# Nanobody mutations at the edge of a grass cupin domain

The target was a protein from the grasses (Poaceae), annotated as containing an (S)-ureidoglycine aminohydrolase cupin domain. The sequence used may be only one domain of it.

Target sequence: MASSSGTAATNAGDTAATTAITVERKPAAARLSELGVRSWPKWGGPPGRYPLSYGARQTCYIVRGKASAAVEGSPEAGVQFGAGDLVVFARGTRCTWHIAAAVDMHYAFDPP

The starting binder was a 112-residue nanobody: EVQLVESGGGLVQAGGSLRLSCVASGITSFTGNLAWYRQPPGNERDWVATINDGGILYADSVKGRFTVSRDNAKNTLYLQMNSLEPEDTATYYCWDYEYGIWGQGTLVTVSS

Backbone model:
Amino acid sequence: MASSSGTAATNAGDTAATTAITVERKPAAARLSELGVRSWPKWGGPPGRYPLSYGARQTCYIVRGKASAAVEGSPEAGVQFGAGDLVVFARGTRCTWHIAAAVDMHYAFDPP
Amino acid sequence: EVQLVESGGGLVQAGGSLRLSCVASGITSFTGNLAWYRQPPGNERDWVATINDGGILYADSVKGRFTVSRDNAKNTLYLQMNSLEPEDTATYYCWDYEYGIWGQGTLVTVSS
């Protein structure tokens, strides 16, 4: 199901209530299959600091590892996540991941 | 044993260019998630770029100036660094996620 169906005349305005990072804890296998996670590109990295800015909404499924992401200028909006979690970064988010245990994940960017 | 050897570092003036190489020896599979990291003097190791099946991802601070490529026949990863700035001064390391190994590093010094 395409996510682009909501671009016309919906509540598309980016309000102050938009959460920069959201975490869905350990979604069921059926949901991952419906999203097509297994076909997404893979990424991995060792413990360390990863500064990122998101030009498009990114969805990540964490296969293993442990990390946190701190939003630039809003440390209280940061999250922790790990194996089995589905994490979404809103378009325009600037954050730094701190990887505590080496991460293995699949990721996809929304189309523009 | 698998080893990574970085080379190509040196002293360069701001605005200049350098090309770094990372050669893998010992095992022929140099096709997984490959990355460049850098460690500025007195600081932690920062991610620079990753090349994987989904393409190439760059840290925000190097986008547009750095380009990653690889030559699988030579088991070599490259980092082309253009428009160098003093803030790019660091020891540059390559990382092979599949084997979980680092190289020894190559020092890049950018003078103003």

Residues are numbered sequentially along each chain, not by an antibody scheme. The site centred on target P41 to S53, a largely strand-forming stretch rich in glycine, proline and aromatic residues, together with R94, H98, D104, Y107 and F109. All structures and effects on binding reported here came from computation, and none was measured.

The starting nanobody made much of its contact through its framework. Binder Y37 and W102 lay against target P46, and Y37 and W47 against target Y50. Binder D46 and D60 formed salt bridges with target R49 and R94, respectively. Each variant was built on, and compared with, the best design so far, called the incumbent.

## CDR2 and CDR3 along the target strands

The variant combining T50->D, G54->K and Y97->W was predicted to destabilize the complex. In the starting binder, T50 in CDR2 packed against and hydrogen-bonded to target W43, G54 grazed target P41 and Y107, and Y97 in CDR3 rested on target G44 and D104. The variant could not be placed reliably. A charge beside the indole of W43 or extra bulk at 97 may have been unfavorable, but the effects could not be separated.

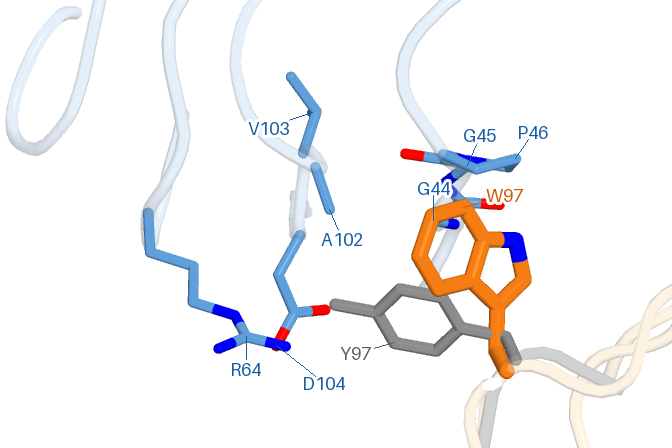
Y97->W overlaid on the earlier pose near target G44, P46 and D104, with the old side chain gray, the new one orange and target residues blue. Only one of the repeated predictions is pictured each time, with dashes for its possible hydrogen bonds; the text counts only contacts that most of the models share.

Together, the CDR2 mutations N52->K, G54->S and A59->P were expected to reduce affinity. Binder N52 had hydrogen-bonded to the backbone of target K42, while G54 and A59 made only marginal contact, the latter with target P51. No dependable binding geometry emerged. Replacing a short amide with a long cation may have cost the backbone bond, although serine and proline could also have altered the loop.

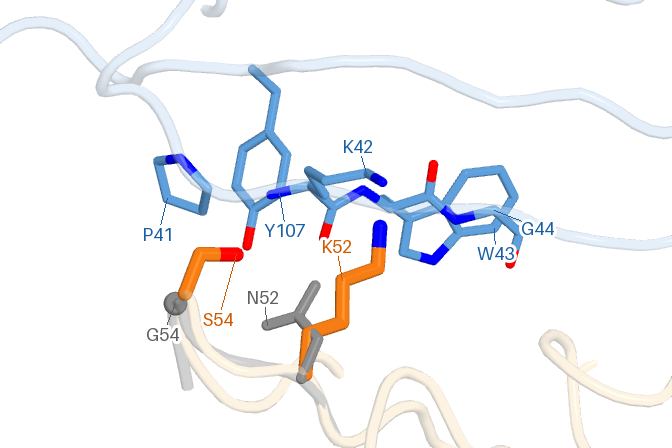
N52->K and G54->S overlaid on the earlier pose near target P41, K42, W43 and Y107.

Y97->H alone was predicted to destabilize the complex. Tyrosine had covered target G44 and D104, and histidine could in principle have hydrogen-bonded to that aspartate. The variant's position on the target was too uncertain to explain the result.

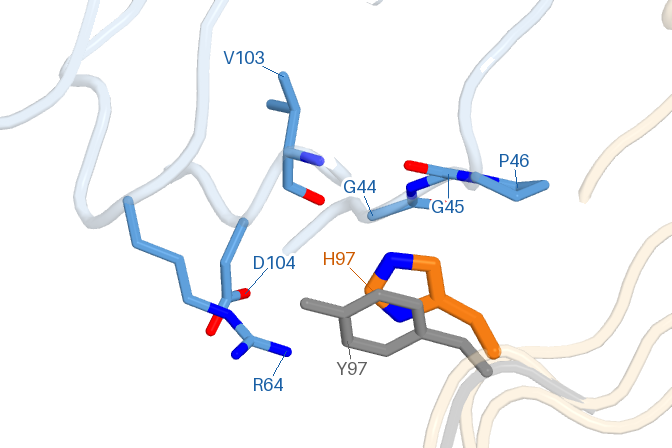
Y97->H overlaid on the earlier pose near target G44, G45 and D104.

Y97->N was expected to enhance affinity, and this variant became the incumbent. Binder N97 still packed against target G44 and now hydrogen-bonded to D104, which tyrosine had merely lain against. A compact hydrogen-bond donor plausibly suited the carboxylate better than an aromatic face did.

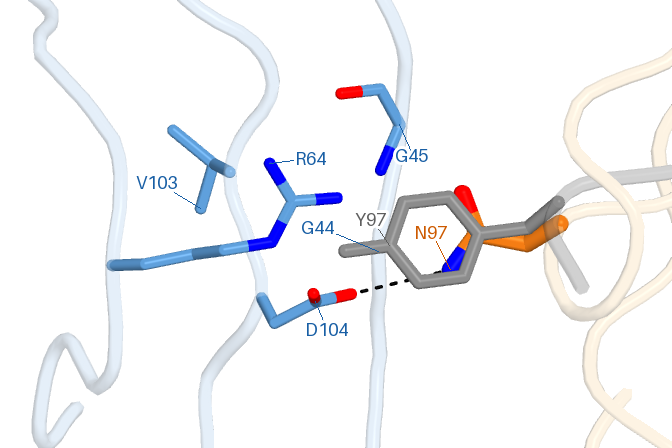
Y97->N beside target G44 and D104.

## The surface around target K42, W43 and G44

In CDR1, N33->Q left predicted affinity essentially unchanged and was not adopted. Both amides packed against target W43 and G44 and hydrogen-bonded to the G44 backbone. Elsewhere, binder E44 gained contact with target R49 while N97 lost its bond to target D104, changes that may have offset each other.

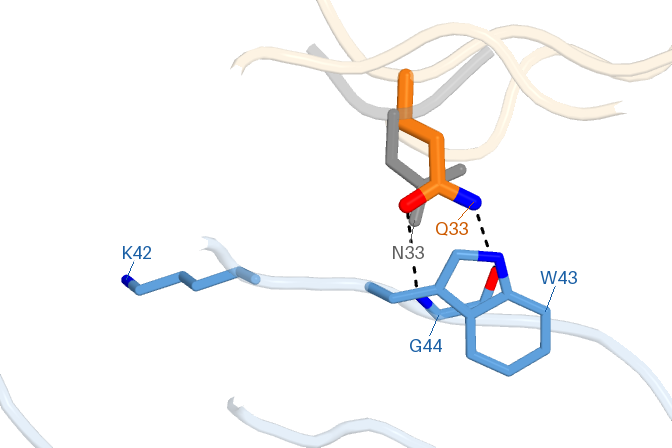
N33->Q beside target K42, W43 and G44.

N33->R was predicted to destabilize the complex severely. The binder's asparagine had fitted against target W43 and reached the G44 backbone, whereas the arginine variant yielded no credible arrangement. A long, charged side chain was probably hard to accommodate so close to the target's main chain.

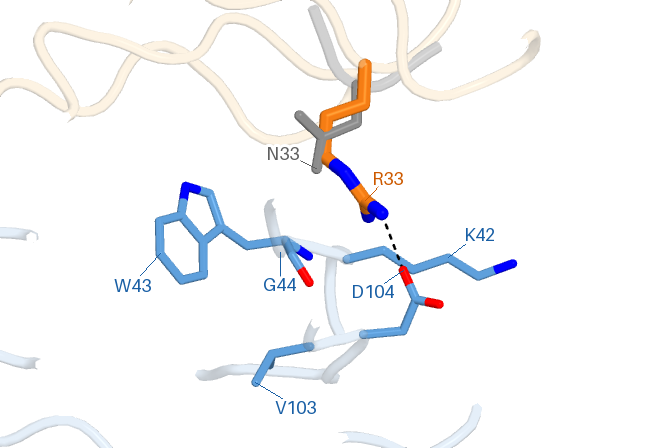
N33->R near target K42, W43, G44 and D104.

A large reduction in affinity was expected for N52->W. In the incumbent, binder N52 hydrogen-bonded to both the backbone of target K42 and target Y107. The variant could not be docked with confidence. An indole is much larger than an amide and lacks its acceptor oxygen, so it was unlikely to reproduce these interactions.

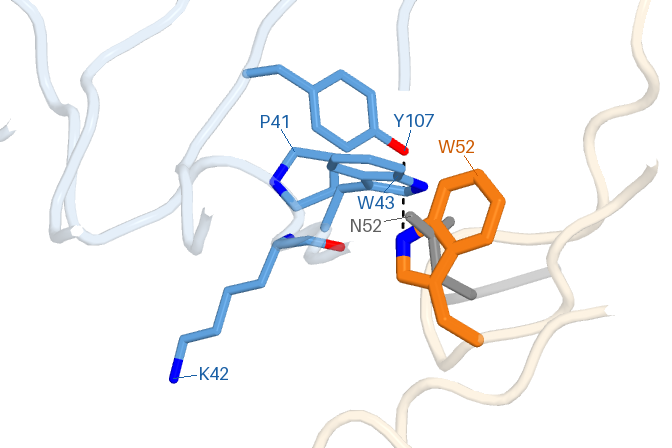
N52->W near target P41, K42, W43 and Y107.

The combination of N33->Q, N97->H and G100->D was predicted to stabilize the complex greatly, and all three mutations entered the incumbent. Local contacts changed little. Binder Q33 kept the packing on target W43 and the bond to the G44 backbone, though not the packing on G44. H97, like asparagine, lay against target G44 and bonded to D104. Neither glycine nor aspartate at CDR3 position 100 touched the target consistently.

The new contacts arose in the framework. Binder E44 packed against target R49 and hydrogen-bonded to H98, and the backbone of binder R45 paired with that of target R49. This suggested that the whole nanobody had settled differently, with no single mutation identifiable as the cause. Glutamine at 33 had been neutral alone, and histidine at 97 unfavorable in the starting design, so their effects apparently depended on the surrounding sequence.

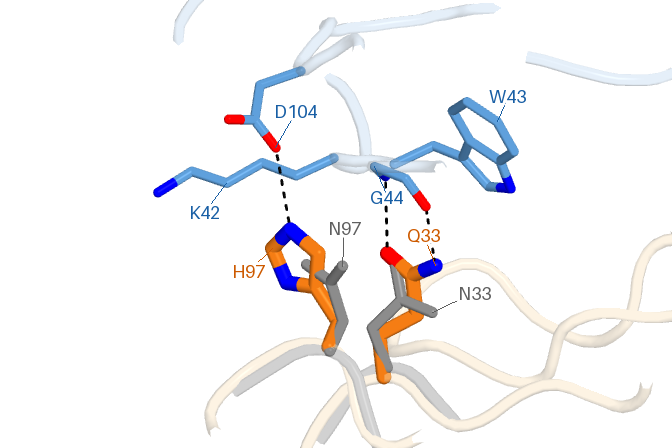
N33->Q and N97->H near target W43, G44 and D104, with the previous binder overlaid on the new pose.

## CDR2 between target K42, P51 and Y107

Introducing N52->A, L57->Q and Y58->F was expected to reduce affinity. Binder A52 made no lasting contact, forfeiting the bonds to the target K42 backbone and Y107. Position 57 exchanged packing on target A2 for a hydrogen bond to W43, and position 58 lost a faint contact with target S3. The new bond may not have compensated for the missing amide at 52, although that mutation was not tested alone.

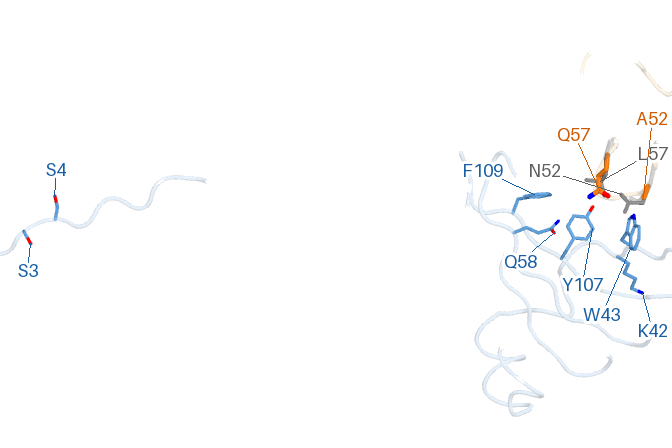
L57->Q and N52->A near target K42, W43, Y107 and F109.

The variant carrying D53->G, L57->I and Y58->F was predicted to destabilize the complex markedly. Binder D53 had only brushed target P41 and K42, and glycine lost even that. Position 57 moved from target A2 to Y107, and position 58 from the edge of target S3 to the edges of P51 and L52. Farther away, binder E44 lost its bond to target H98 and R45 its backbone pairing with target R49. Peripheral changes in CDR2 may thus have shifted the framework's seating.

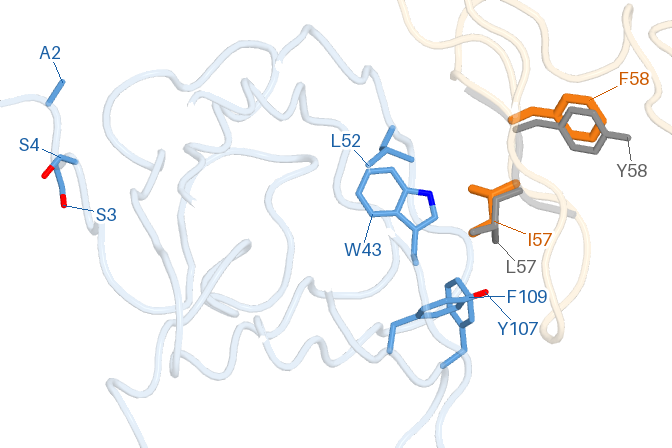
L57->I and Y58->F near target A2, S3, L52 and Y107.

A59->Q was expected to enhance affinity and was carried into the incumbent. Both alanine and glutamine at this CDR2 position packed against target P51. The longer side chain may have covered more of the proline ring, but no new interaction accounted for the gain.

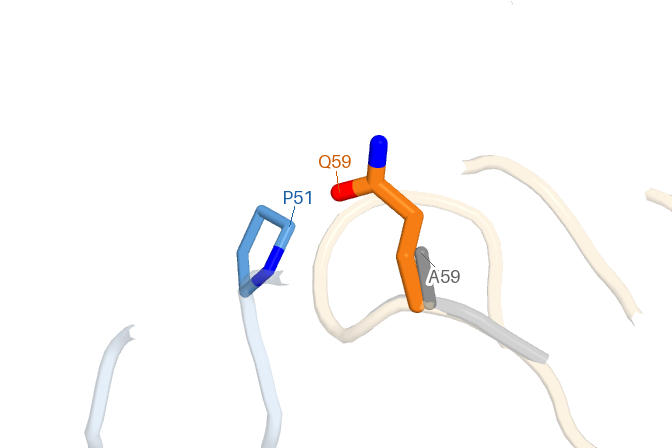
A59->Q beside target P51.

## The pairing of binder side chains with target W43, G44 and D104

H97->F was predicted to destabilize the complex. Binder F97 remained against target G44 but only packed on D104, where histidine had formed a hydrogen bond. This resembled the original tyrosine and supported the inference that the aspartate favored a polar partner.

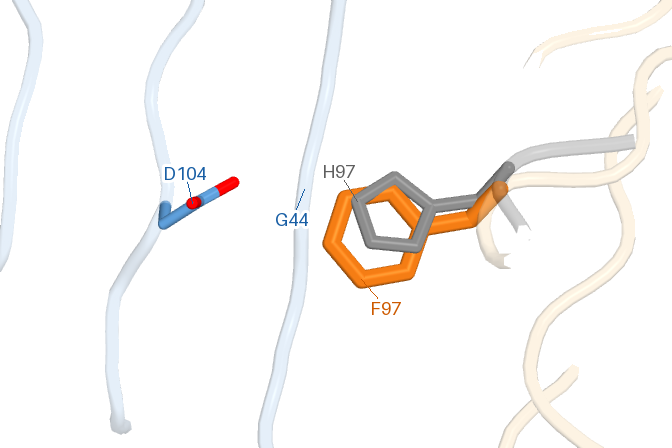
H97->F beside target G44 and D104.

Affinity was expected to fall with Q33->H. Like the binder's glutamine, histidine packed against target W43 and G44 and hydrogen-bonded to the G44 backbone. The contacts therefore offered no explanation, although a rigid ring may have fitted less comfortably than a flexible amide.

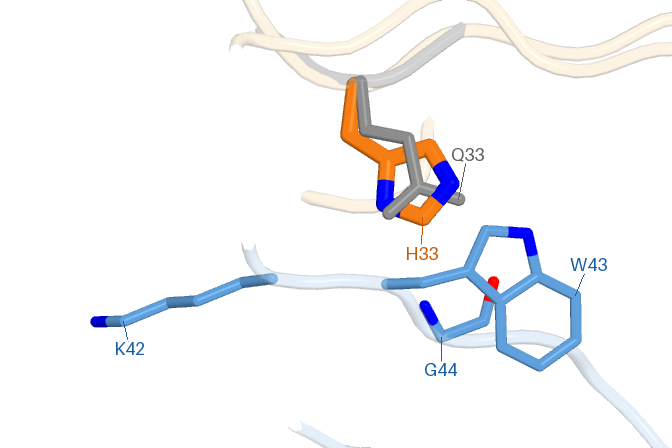
Q33->H beside target K42, W43 and G44.

For T50->Y, the prediction was a strong destabilization of the complex. Binder T50 had supplied both packing and a hydrogen bond to target W43, and the variant had no well-defined binding mode. Tyrosine retains a hydroxyl but carries it much farther from the backbone, and its ring probably crowded the tryptophan.

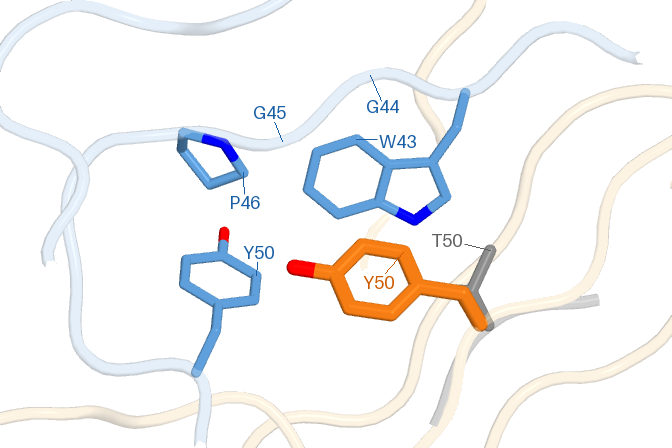
T50->Y overlaid on the earlier pose near target W43, G44, P46 and Y50.

## The CDRs from target K42 to F109

Combined, Q33->N, N52->V and Y58->R were expected to reduce affinity sharply. Binder N33 packed against target W43 and bonded to the backbones of K42 and G44, but no longer packed on G44. V52, with no polar side-chain group, only skimmed target K42, W43 and Y107, and R58 lost tyrosine's slight contact with target L52. Binder T50 also lost its bond to target W43, L57 its packing on target F109, and D60 its backbone bond to target P51. The disruption thus appeared to spread along CDR2 and into the framework.

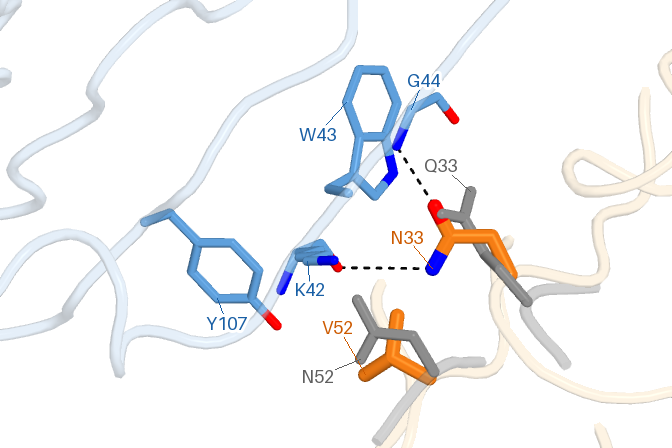
Q33->N and N52->V near target K42, W43, G44 and Y107.

N52->G, D53->M and W95->R were together predicted to destabilize the complex heavily, and the variant's placement was unreliable. Glycine removed the binder amide that bonded to target K42 and Y107, while methionine replaced a marginal contact with target P41 and K42. In CDR3, W95 had lain across target G44, G45 and P46. That flat, uncharged patch plausibly suited an indole better than an arginine, though the mutations' shares were unresolved.

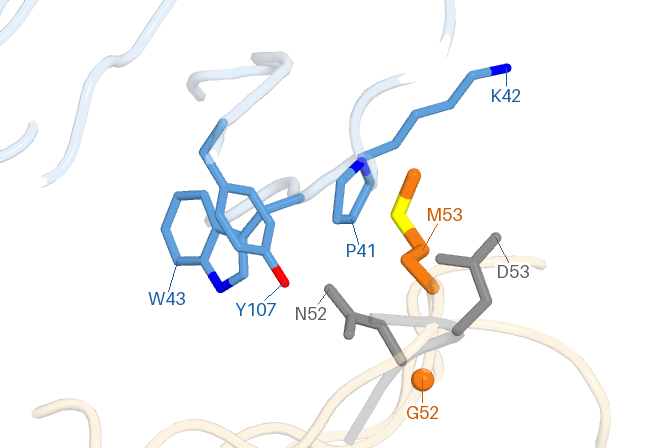
D53->M and N52->G overlaid on the earlier pose near target P41, K42 and Y107.

The reversion Q33->N, made alone, was expected to reduce affinity. Binder N33 bonded to the backbone of target K42, giving up glutamine's packing on W43 and G44 and its bond to the G44 backbone. The two amides had performed alike in an earlier incumbent, so glutamine's extra reach seemed to matter only in the later setting.

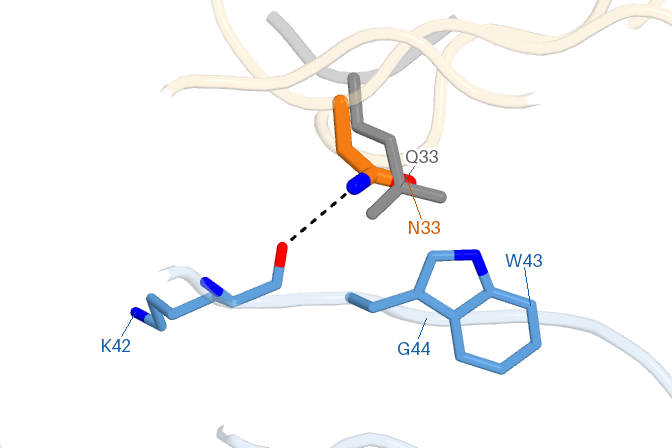
Q33->N beside target K42, W43 and G44.

With L57->M, W95->I and H97->L, the complex was predicted to be far less stable. In the incumbent, binder L57 packed against target F109, W95 covered target G44 to P46, and H97 bonded to target D104. No trustworthy model of the variant complex was obtained. Isoleucine lacked a broad ring and leucine a hydrogen-bond donor, so either CDR3 change could have contributed, as could the methionine.

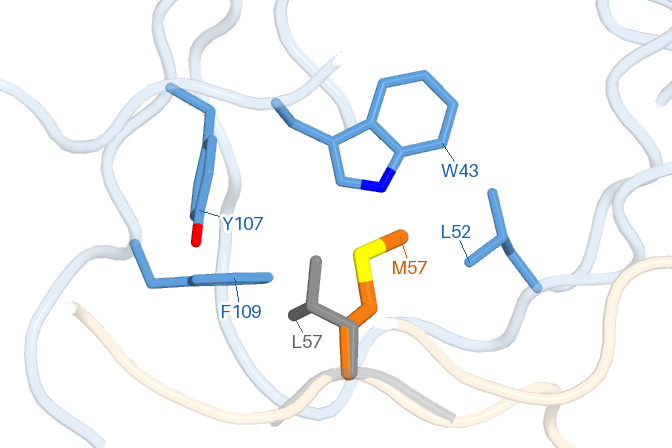
L57->M overlaid on the earlier pose near target W43, L52, Y107 and F109.

## The complete interface

The best design overall differed from the start by N33->Q, A59->Q, Y97->H and G100->D. It was predicted to form a far more stable complex, with a confidently modelled interface.

Final sequence: EVQLVESGGGLVQAGGSLRLSCVASGITSFTGQLAWYRQPPGNERDWVATINDGGILYQDSVKGRFTVSRDNAKNTLYLQMNSLEPEDTATYYCWDHEYDIWGQGTLVTVSS

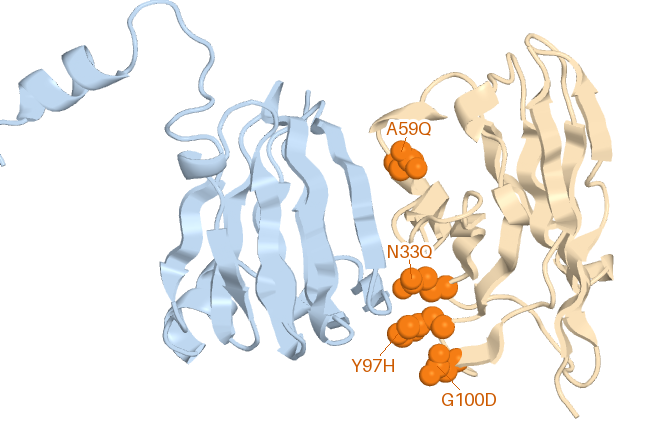
The whole final complex, with the target pale blue, the binder pale orange and side chains that differ from the start shown as orange spheres.

The predictions favored compact polar side chains along target K42 to G44: glutamine at binder position 33, threonine at 50 and asparagine at 52. Facing target D104, they favored a modestly sized donor at 97, either asparagine or, alongside Q33 and D100, histidine. Glutamine was preferred to alanine at 59, against target P51. Binder W95 covered target G44 to P46 and L57 met target F109, although neither was mutated alone.

The framework carried much of the remaining modelled interface and was never varied. Aromatic Y37, W47 and W102 packed against the surface formed by target P46, Y50 and L52. The backbones of binder R45 and W47 paired with target R49, acidic D46 and D60 met target R49 and R94, and K63 bonded to target S53.

The predictions disfavored large aromatics at binder positions 50 and 52, arginine or histidine at 33, and phenylalanine at 97. Every variant that replaced N52 or W95 ranked lower, though most carried other mutations too. The calculations favored keeping short-range hydrogen bonds and flat aromatic packing over adding bulk, and the value of a residue at 33 or 97 depended on the rest of the binder.